The binder covers a mostly helical surface of a carrier domain-containing protein from Pseudomonadota, where hydrophobic side chains lie among polar and acidic ones. Every structure and outcome here is a prediction, and none rests on measurement.

Target sequence: MEPKQLVDALIAIIGQIQTDSELECPPLTGATKPVGAVPEFDSKVWPVATTILATEINVPIPDDVNIFIDETTKAPRSIEEIAVFVCELQKKQGEKQAAA

The binder is a nanobody, with binding loops CDR1, CDR2 and CDR3, and it starts as: EVQLVESGGGVVQPGGSLRLSCAASGFTYRINVMYWYRQAAGIERELIARISFVGITNYVDSVKGRFTISRDNSENTMYLQMNSLRAEDTGLYYCAALTYDVRRARESLYWGQGTLVTVSS

Folding the sequences together gives this model.
């Protein structure tokens, strides 16, 4: 999956999470950082949002991976940065499955 | 309560086409992934195609190029266009939906009752 497609998917998924939760959602772009910019998008939501994304794109995302926050720097990722991060996970999972 | 109702099954000759529909109702939340499964006599039910809420599709190799899955989120309906049908495509076709309750962190999987497809001369 290309990063651009993932950006579009993330925008759609995050927007629908807000609608399904009856919460406001700002205009979303690749530059948006969901943690901080999206109302009520906190650590309670991150695991479910990650599960929804993984199922939507048919790419497993490990439980110990935080796609929304860079745990080394503690910096929130933009949607574009999340898309790149997930694409790299996808490549790594493909290599791992092929070796096994 | 969530209900999934398949339709469009029937008897068709090899090389023919059928279009299946799966009408969904009762969803509280709109994020869901929908699937088509099929089951031939004496065989385990198999996944054949899926379509995500955002429209990302995946197919098993045996149906690629012959079957097309699609969805209309405004109508909560999923379709399976089946072309170039073969005898091995005979079976009971089920739709399924995986839904999410973000506030309760809960997934739910729902099944339809199935629609029969028979490919014979």
């Amino acid at each position: 999956m290309e990063p651009k497609q993932l950006v579009d998917a993330l925008i759609a998924i995050i927007g629908q999470i807000q609608t399904d939760s009856e919460l406001e959602c700002p205009p979303l772009t690749g530059a948006t950082k969901p943690v901080g910019a999206v109302p009520e998008f906190d650590s309670k939501v991150w695991p479910v949002a990650t599960t929804i994304l993984a199922t939507e794109i048919n790419v497993p995302i490990p439980d110990d991976v935080n796609i929304f926050i860079d745990e080394t720097t503690k910096a929130p990722r933009s949607i574009e940065e999340i898309a790149v991060f997930v694409c790299e996970l996808q490549k790594k999972q493909g290599e791992k499955q092929a070796a096994a | 309560e969530v209900q999934l109702v398949e339709s469009g099954g029937g008897v068709v000759q090899p090389g023919g086409s059928l279009r299946l529909s799966c009408a969904a109702s009762g969803f509280t939340y709109r994020i869901n992934v929908m699937y088509w499964y099929r089951q031939a006599a004496g065989i385990e039910r198999e996944l054949i195609a899926r379509i995500s809420f955002v429209g990302i599709t995946n197919y098993v190799d045996s149906v690629k190029g012959r079957f097309t899955i699609s969805r209309d989120n405004s109508e909560n309906t999923m379709y399976l266009q089946m072309n170039s049908l073969r005898a091995e495509d005979t079976g009971l076709y089920y739709c399924a939906a995986l839904t999410y309750d973000v506030r309760r962190a809960r997934e739910s999987l729902y099944w339809g009752q199935g629609t029969l497809v028979t490919v014979s001369s």

Numbering is sequential along each chain. Replacements are always in the binder, and each candidate is compared with the working design, the best so far.

## Candidate 1

Q: Val33 in CDR1 rests against target Thr55, and Glu107 in CDR3 grazes target Thr51. What does V33Y/E107L do?

A: It is predicted to impair binding greatly, leaving no reliable bound arrangement. Tyrosine may be too bulky for valine's space, but neither replacement is tested alone.

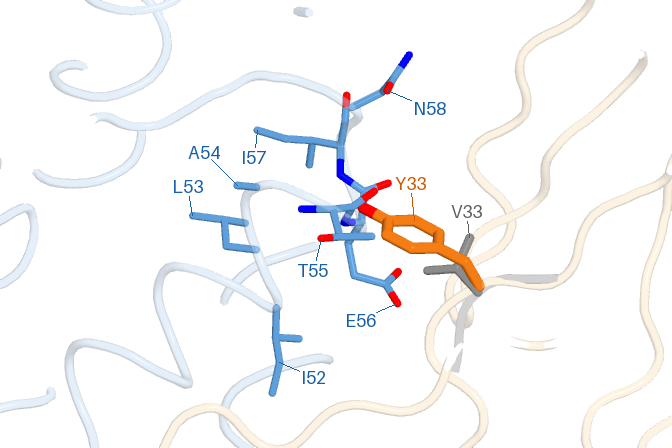
V33Y is laid onto the earlier pose, with the old side chain gray, the new one orange, and target residues, including Thr55 and Glu56, blue. Only one of the repeated predictions is pictured each time, with dashes for its possible hydrogen bonds; the description keeps to bonds found in a majority of the models.

## Candidate 2

Q: Tyr100 in CDR3 lies against target Ile52 and Thr55, hydrogen-bonding to the latter. What happens when Y100F removes its hydroxyl?

A: This is predicted to improve binding and becomes the working design. The ring keeps both neighbours without the hydrogen bond, suggesting that pulling the hydroxyl out of water costs more than the bond repays.

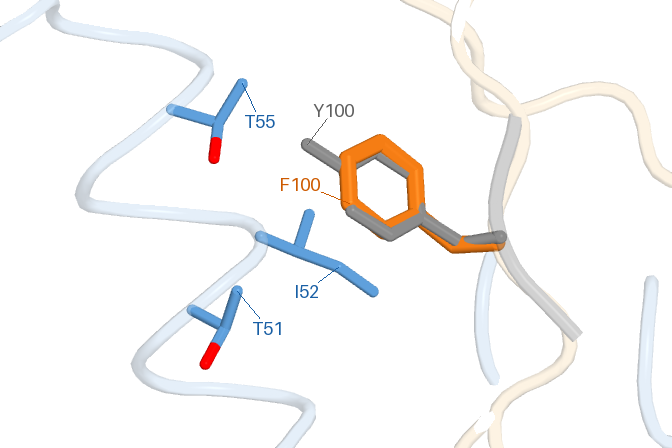
Y100F is shown with target Thr51, Ile52 and Thr55.

## Candidate 3

Q: Ser52 in CDR2 hydrogen-bonds to the backbone and side chain of target Glu56. How does S52R fare?

A: It is predicted to impair binding severely, and the binder's placement becomes uncertain. Although its charge complements glutamate, arginine probably cannot fit where serine sits.

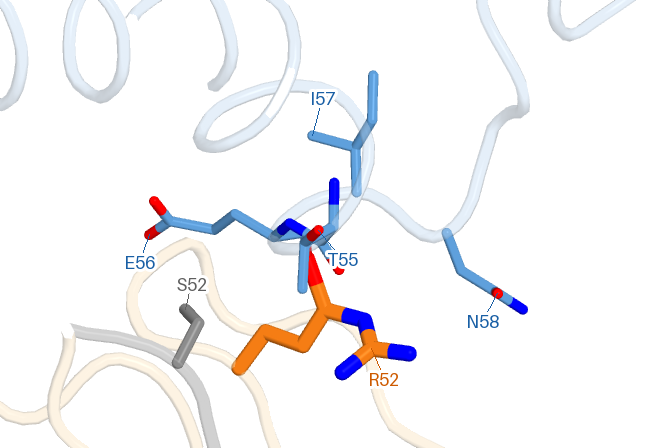
S52R appears beside target Thr55, Glu56 and Ile57.

## Candidate 4

Q: Phe53 in CDR2 touches target Gln16 and bonds through its backbone to target Glu56, while Phe100 covers target Ile52 and Thr55. What follows from F53Y/F100V?

A: The pair is predicted to impair binding. Tyr53 keeps the backbone bond but leaves target Gln16, and Val100 reaches only target Ile52. The binder shifts, losing CDR1's backbone bonds to target Asp20. Either phenylalanine may help seat it.

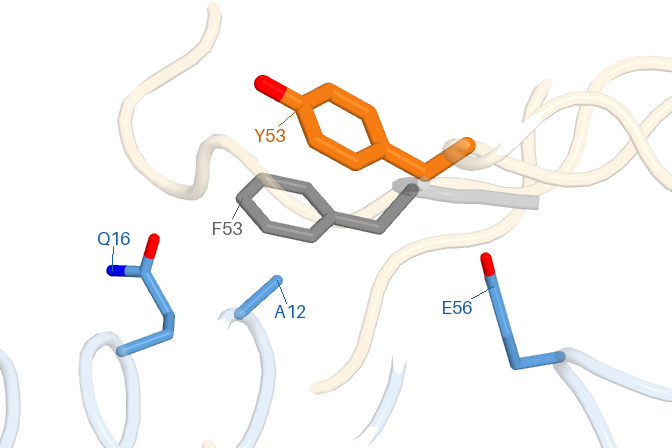
F53Y is drawn with target Ala12, Gln16 and Glu56.

## Candidate 5

Q: Ile31 in CDR1 nestles among target Gln16, Ile17 and Ile52, and Val54 in CDR2 meets target Ala9. What about I31D/V54W?

A: It is predicted to impair binding greatly, with no dependable complex. A charge among isoleucines or a large ring in a tight space could each be responsible.

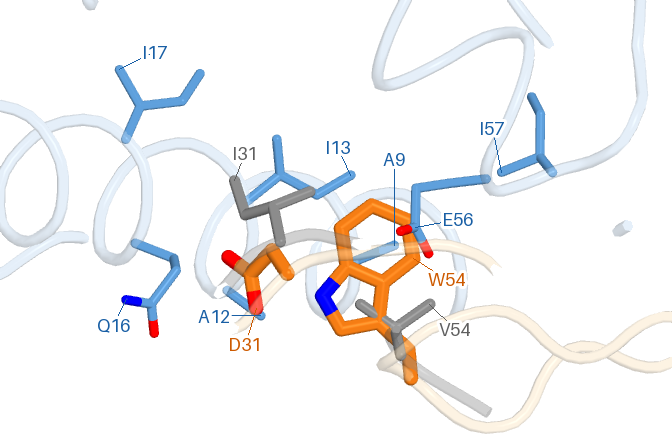
I31D/V54W is laid onto the earlier pose near target Ala9, Gln16 and Ile17.

## Candidate 6

Q: Tyr29 in CDR1 leans on target Asp20, Ser52 bonds to target Glu56, and Phe100 meets target Ile52 and Thr55. What does Y29R/S52R/F100Y bring?

A: The combination is predicted to impair binding severely, and no convincing placement emerges. S52R does this alone, so it may suffice as the explanation.

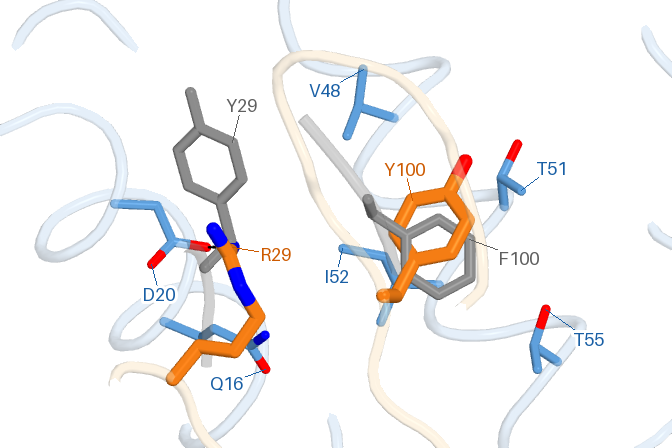
Y29R/F100Y is shown with target Asp20, Ile52 and Thr55.

## Candidate 7

Q: Thr57 in CDR2 has no lasting target contact, and Glu107 only brushes target Thr51. How does T57I/E107Q compare?

A: Predicted to improve binding, both replacements are carried forward. Neither gains a contact, although binder Val54 now touches target Ile13 and Glu56. Removing a negative charge may suit this acidic target, but the contacts do not establish the cause.

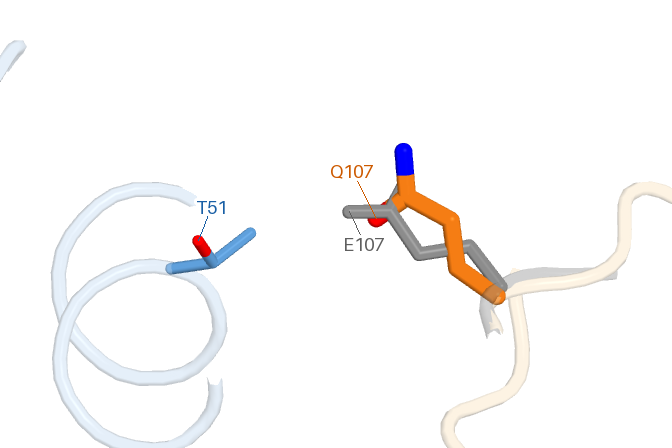
E107Q appears with target Thr51.

## Candidate 8

Q: Arg30 in CDR1 touches target Gln16 and bonds through its backbone to target Asp20. In CDR3, Val102 meets target Ile17, Val45 and Val48, and Arg103 meets target Ser21. What comes of R30W/V102I/R103G?

A: Together they are predicted to impair binding. Trp30 and Ile102 both reach target Ile52, but the bond to Asp20 and the Ser21 contact disappear, and binder Ile31 leaves target Gln16 and Ile17. Added bulk may displace CDR1.

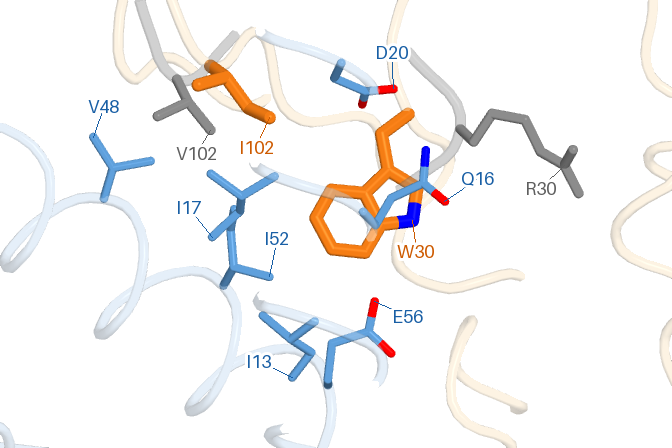
R30W/V102I is drawn with target Gln16, Ile17, Asp20 and Ile52.

## Candidate 9

Q: Binder Ile57 and CDR3's Leu109 make no steady contact, while Phe100 rests on target Ile52 and Thr55. What does I57T/F100Y/L109F do?

A: It is predicted to impair binding greatly. Tyr100 regains its bond to target Thr55, but binder Val33 and Val54 lose their packing against target Glu56. Undoing earlier replacements probably contributes, while the role of Phe109, also out of contact, is unclear.

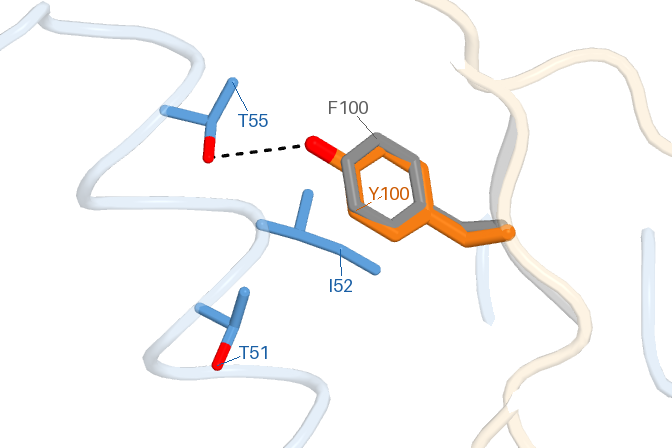
F100Y appears beside target Thr51, Ile52 and Thr55.

## Candidate 10

Q: Tyr29 touches target Asp20, Val102 meets target Ile17, Val45 and Val48, and Arg104 in CDR3 has no regular partner. How does Y29G/V102I/R104A fare?

A: This set is predicted to improve binding and joins the working design. Ile102 lies against target Ile17 and Asp20, while Gly29 and Ala104 make no steady contact.

In CDR1, Arg30 trades its bond with target Asp20 for one with the backbone of target Ala12. Binder Asn32 gains hydrogen bonds to target Gln16 and Glu56, as Ile31 leaves target Gln16 and Ile17. Glycine's flexibility may let the loop resettle, though no replacement can be credited alone.

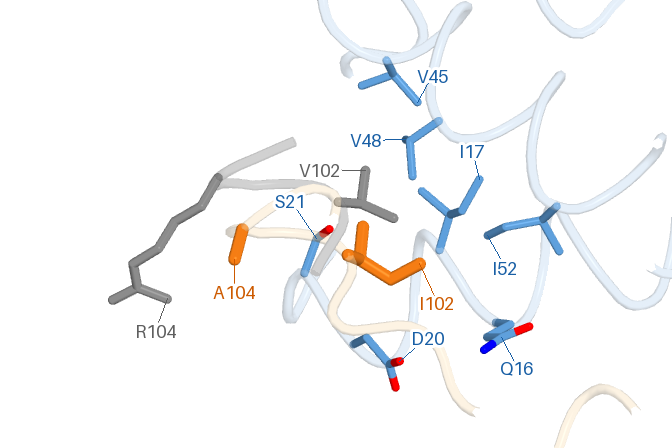
V102I/R104A is shown with target Ile17, Asp20 and Val48.

## Candidate 11

Q: Arg30 now lies along target Ala12 and Gln16, bonding to the alanine's backbone. What is the effect of R30G?

A: It is predicted to impair binding sharply. Gly30 loses those contacts, and binder Asn32 and Val33 no longer press against target Glu56. New CDR2 hydrogen bonds to that glutamate apparently cannot compensate.

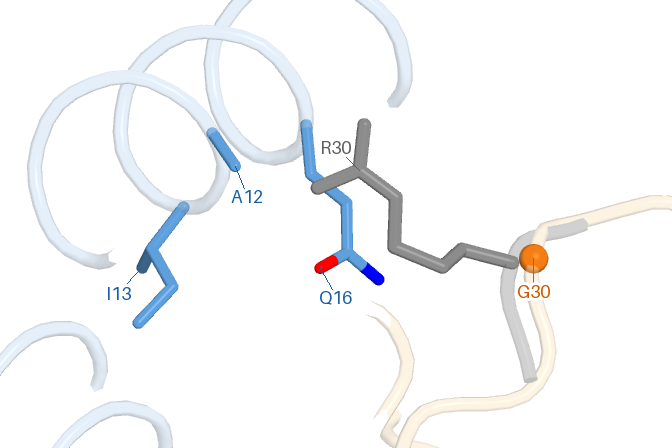
R30G is drawn with target Ala12, Ile13 and Gln16.

## Candidate 12

Q: What if R30N offers target Ala12 and Gln16 an amide in place of arginine?

A: The replacement is predicted to impair binding. Asn30 only skims target Gln16, although binder Phe100 picks up target Thr51. Asparagine can donate hydrogen bonds but seems too short to reach target Ala12.

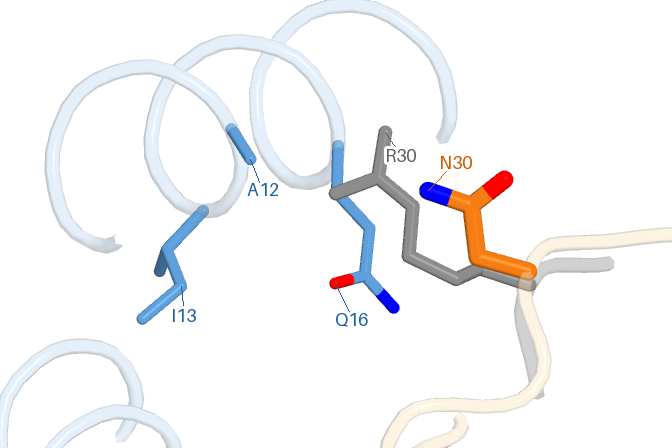
R30N appears with target Ala12, Ile13 and Gln16.

## Candidate 13

Q: How does R30S, with its small hydroxyl side chain, fare where arginine meets target Ala12 and Gln16?

A: Serine is predicted to impair binding greatly. It scarcely reaches target Gln16, and contacts around target Glu56 change as they do with glycine. Arginine's reach, and perhaps its charge, likely steadies CDR1.

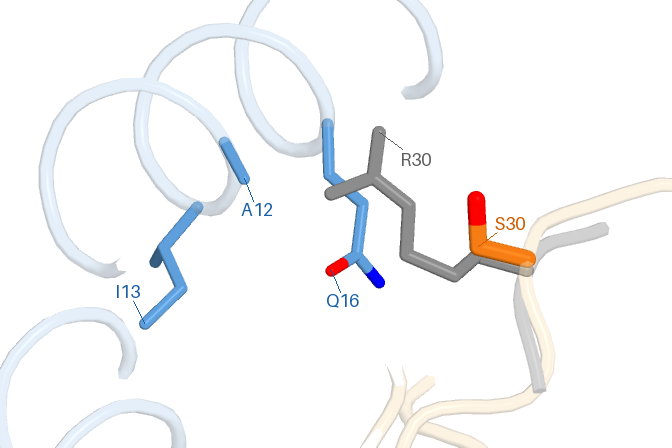
R30S is shown with target Ala12, Ile13 and Gln16.

## Candidate 14

Q: In CDR3, Phe100 covers target Ile52 and Thr55, Ile102 meets target Ile17 and Asp20, and Ser108 has no steady partner. What does F100Y/I102V/S108G yield?

A: It is predicted to impair binding. Tyr100 touches target Thr51 and Ile52 and bonds to Thr55, Val102 keeps the same neighbours, and Gly108 stays clear. The hydroxyl is a plausible cause, given candidate 2.

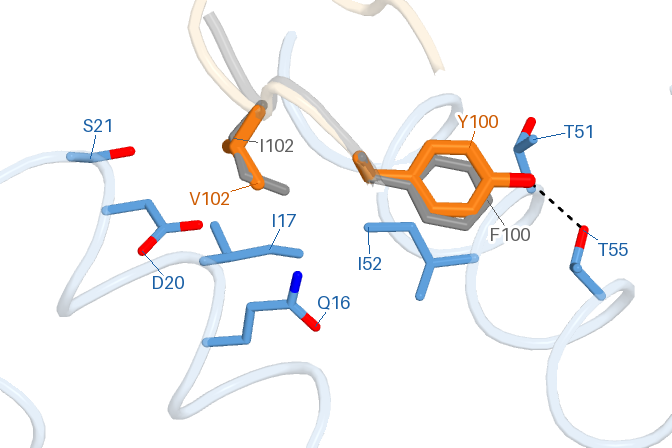
F100Y/I102V appears with target Ile17, Asp20, Ile52 and Thr55.

## Candidate 15

Q: Arg30 hydrogen-bonds to target Ala12, Asn32 to target Gln16 and Glu56, and CDR2's Arg50 to that glutamate's backbone. What happens with R30K/N32L/R50L?

A: The trio is predicted to impair binding severely, leaving no trustworthy pose. Leucine side chains cannot form hydrogen bonds, which likely matters, though the individual effects are unresolved.

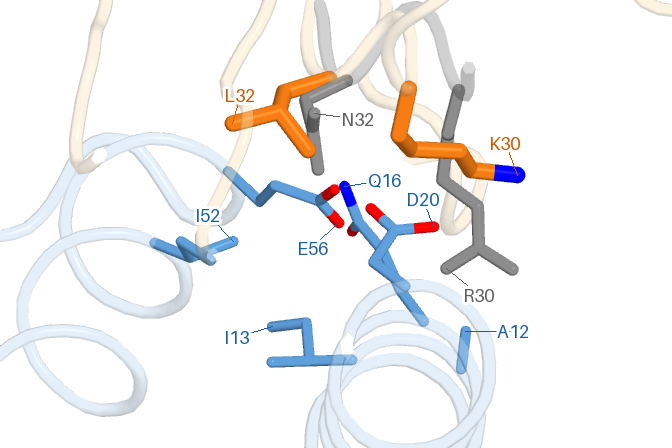
R30K/N32L is laid onto the earlier pose near target Ala12, Gln16 and Glu56.

## Candidate 16

Q: Ser52 touches target Glu56, CDR2's Ile56 rests on target Met1 and Ile57, and Arg103 grazes target Asp20. What about S52D/I56V/R103T?

A: It is predicted to impair binding greatly, and no reliable complex results. Repulsion between binder Asp52 and target Glu56 is one possible cause.

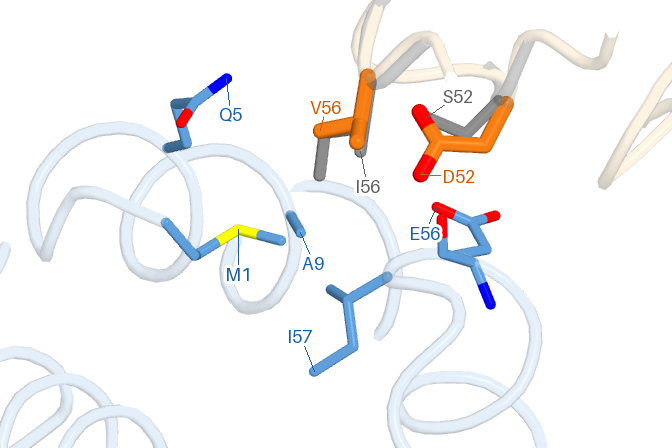
S52D/I56V is laid onto the earlier pose near target Met1, Glu56 and Ile57.

## Candidate 17

Q: Binder Asn58 in CDR2 touches the target's own Asn58. What does N58D do?

A: It is predicted to leave binding essentially unchanged and is not kept. Asp58 only brushes its partner, while binder Phe100 gains target Thr51. The asparagine contact may matter little.

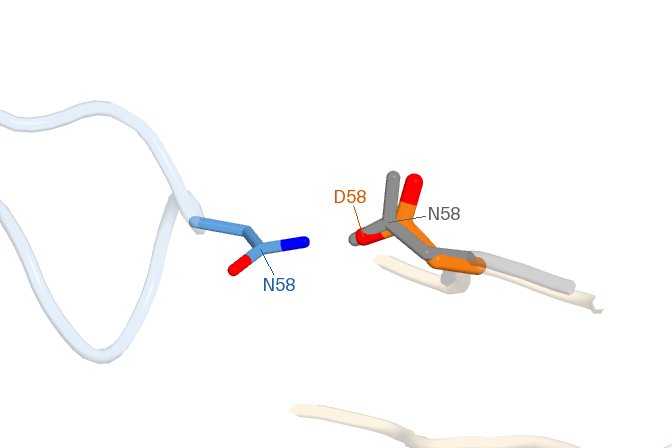
N58D is drawn with target Asn58.

The best design overall is candidate 10, which carries Y29G/T57I/Y100F/V102I/R104A/E107Q and is predicted to bind far better than the start.

Final sequence: EVQLVESGGGVVQPGGSLRLSCAASGFTGRINVMYWYRQAAGIERELIARISFVGIINYVDSVKGRFTISRDNSENTMYLQMNSLRAEDTGLYYCAALTFDIRAARQSLYWGQGTLVTVSS

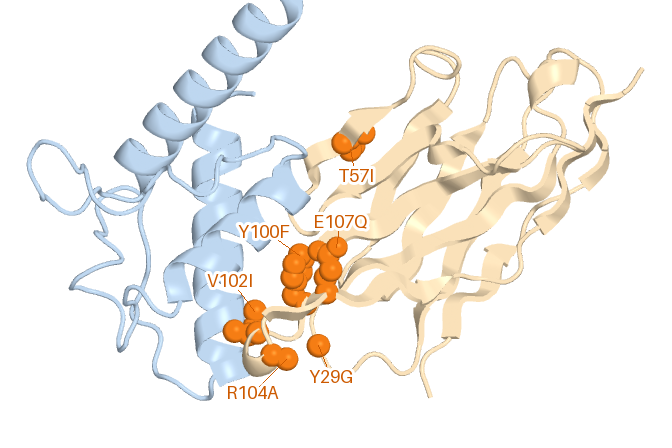
The whole final complex shows the target in pale blue and the binder in pale orange, with side chains that differ from the start as orange spheres.

Against this target, the predictions favor hydrogen bonding from CDR1 and CDR2 beside hydrophobic packing from CDR3. Single replacements give the clearest guidance: a long arginine at binder position 30 for target Ala12 and Gln16, a small serine at 52 beside target Glu56, and phenylalanine over tyrosine at 100 on target Ile52 and Thr55.

With less direct support, they favor hydrogen-bond donors at binder positions 32 and 50 around target Glu56, compact valines at 33 and 54 against target Thr55 and Ala9, and isoleucines at 56 and 102 against target Ile57 and Ile17. They disfavor short side chains at 30 and arginine at 52, and, judging only from combined replacements, large rings at 33 or 54 and aspartate at 31 or 52.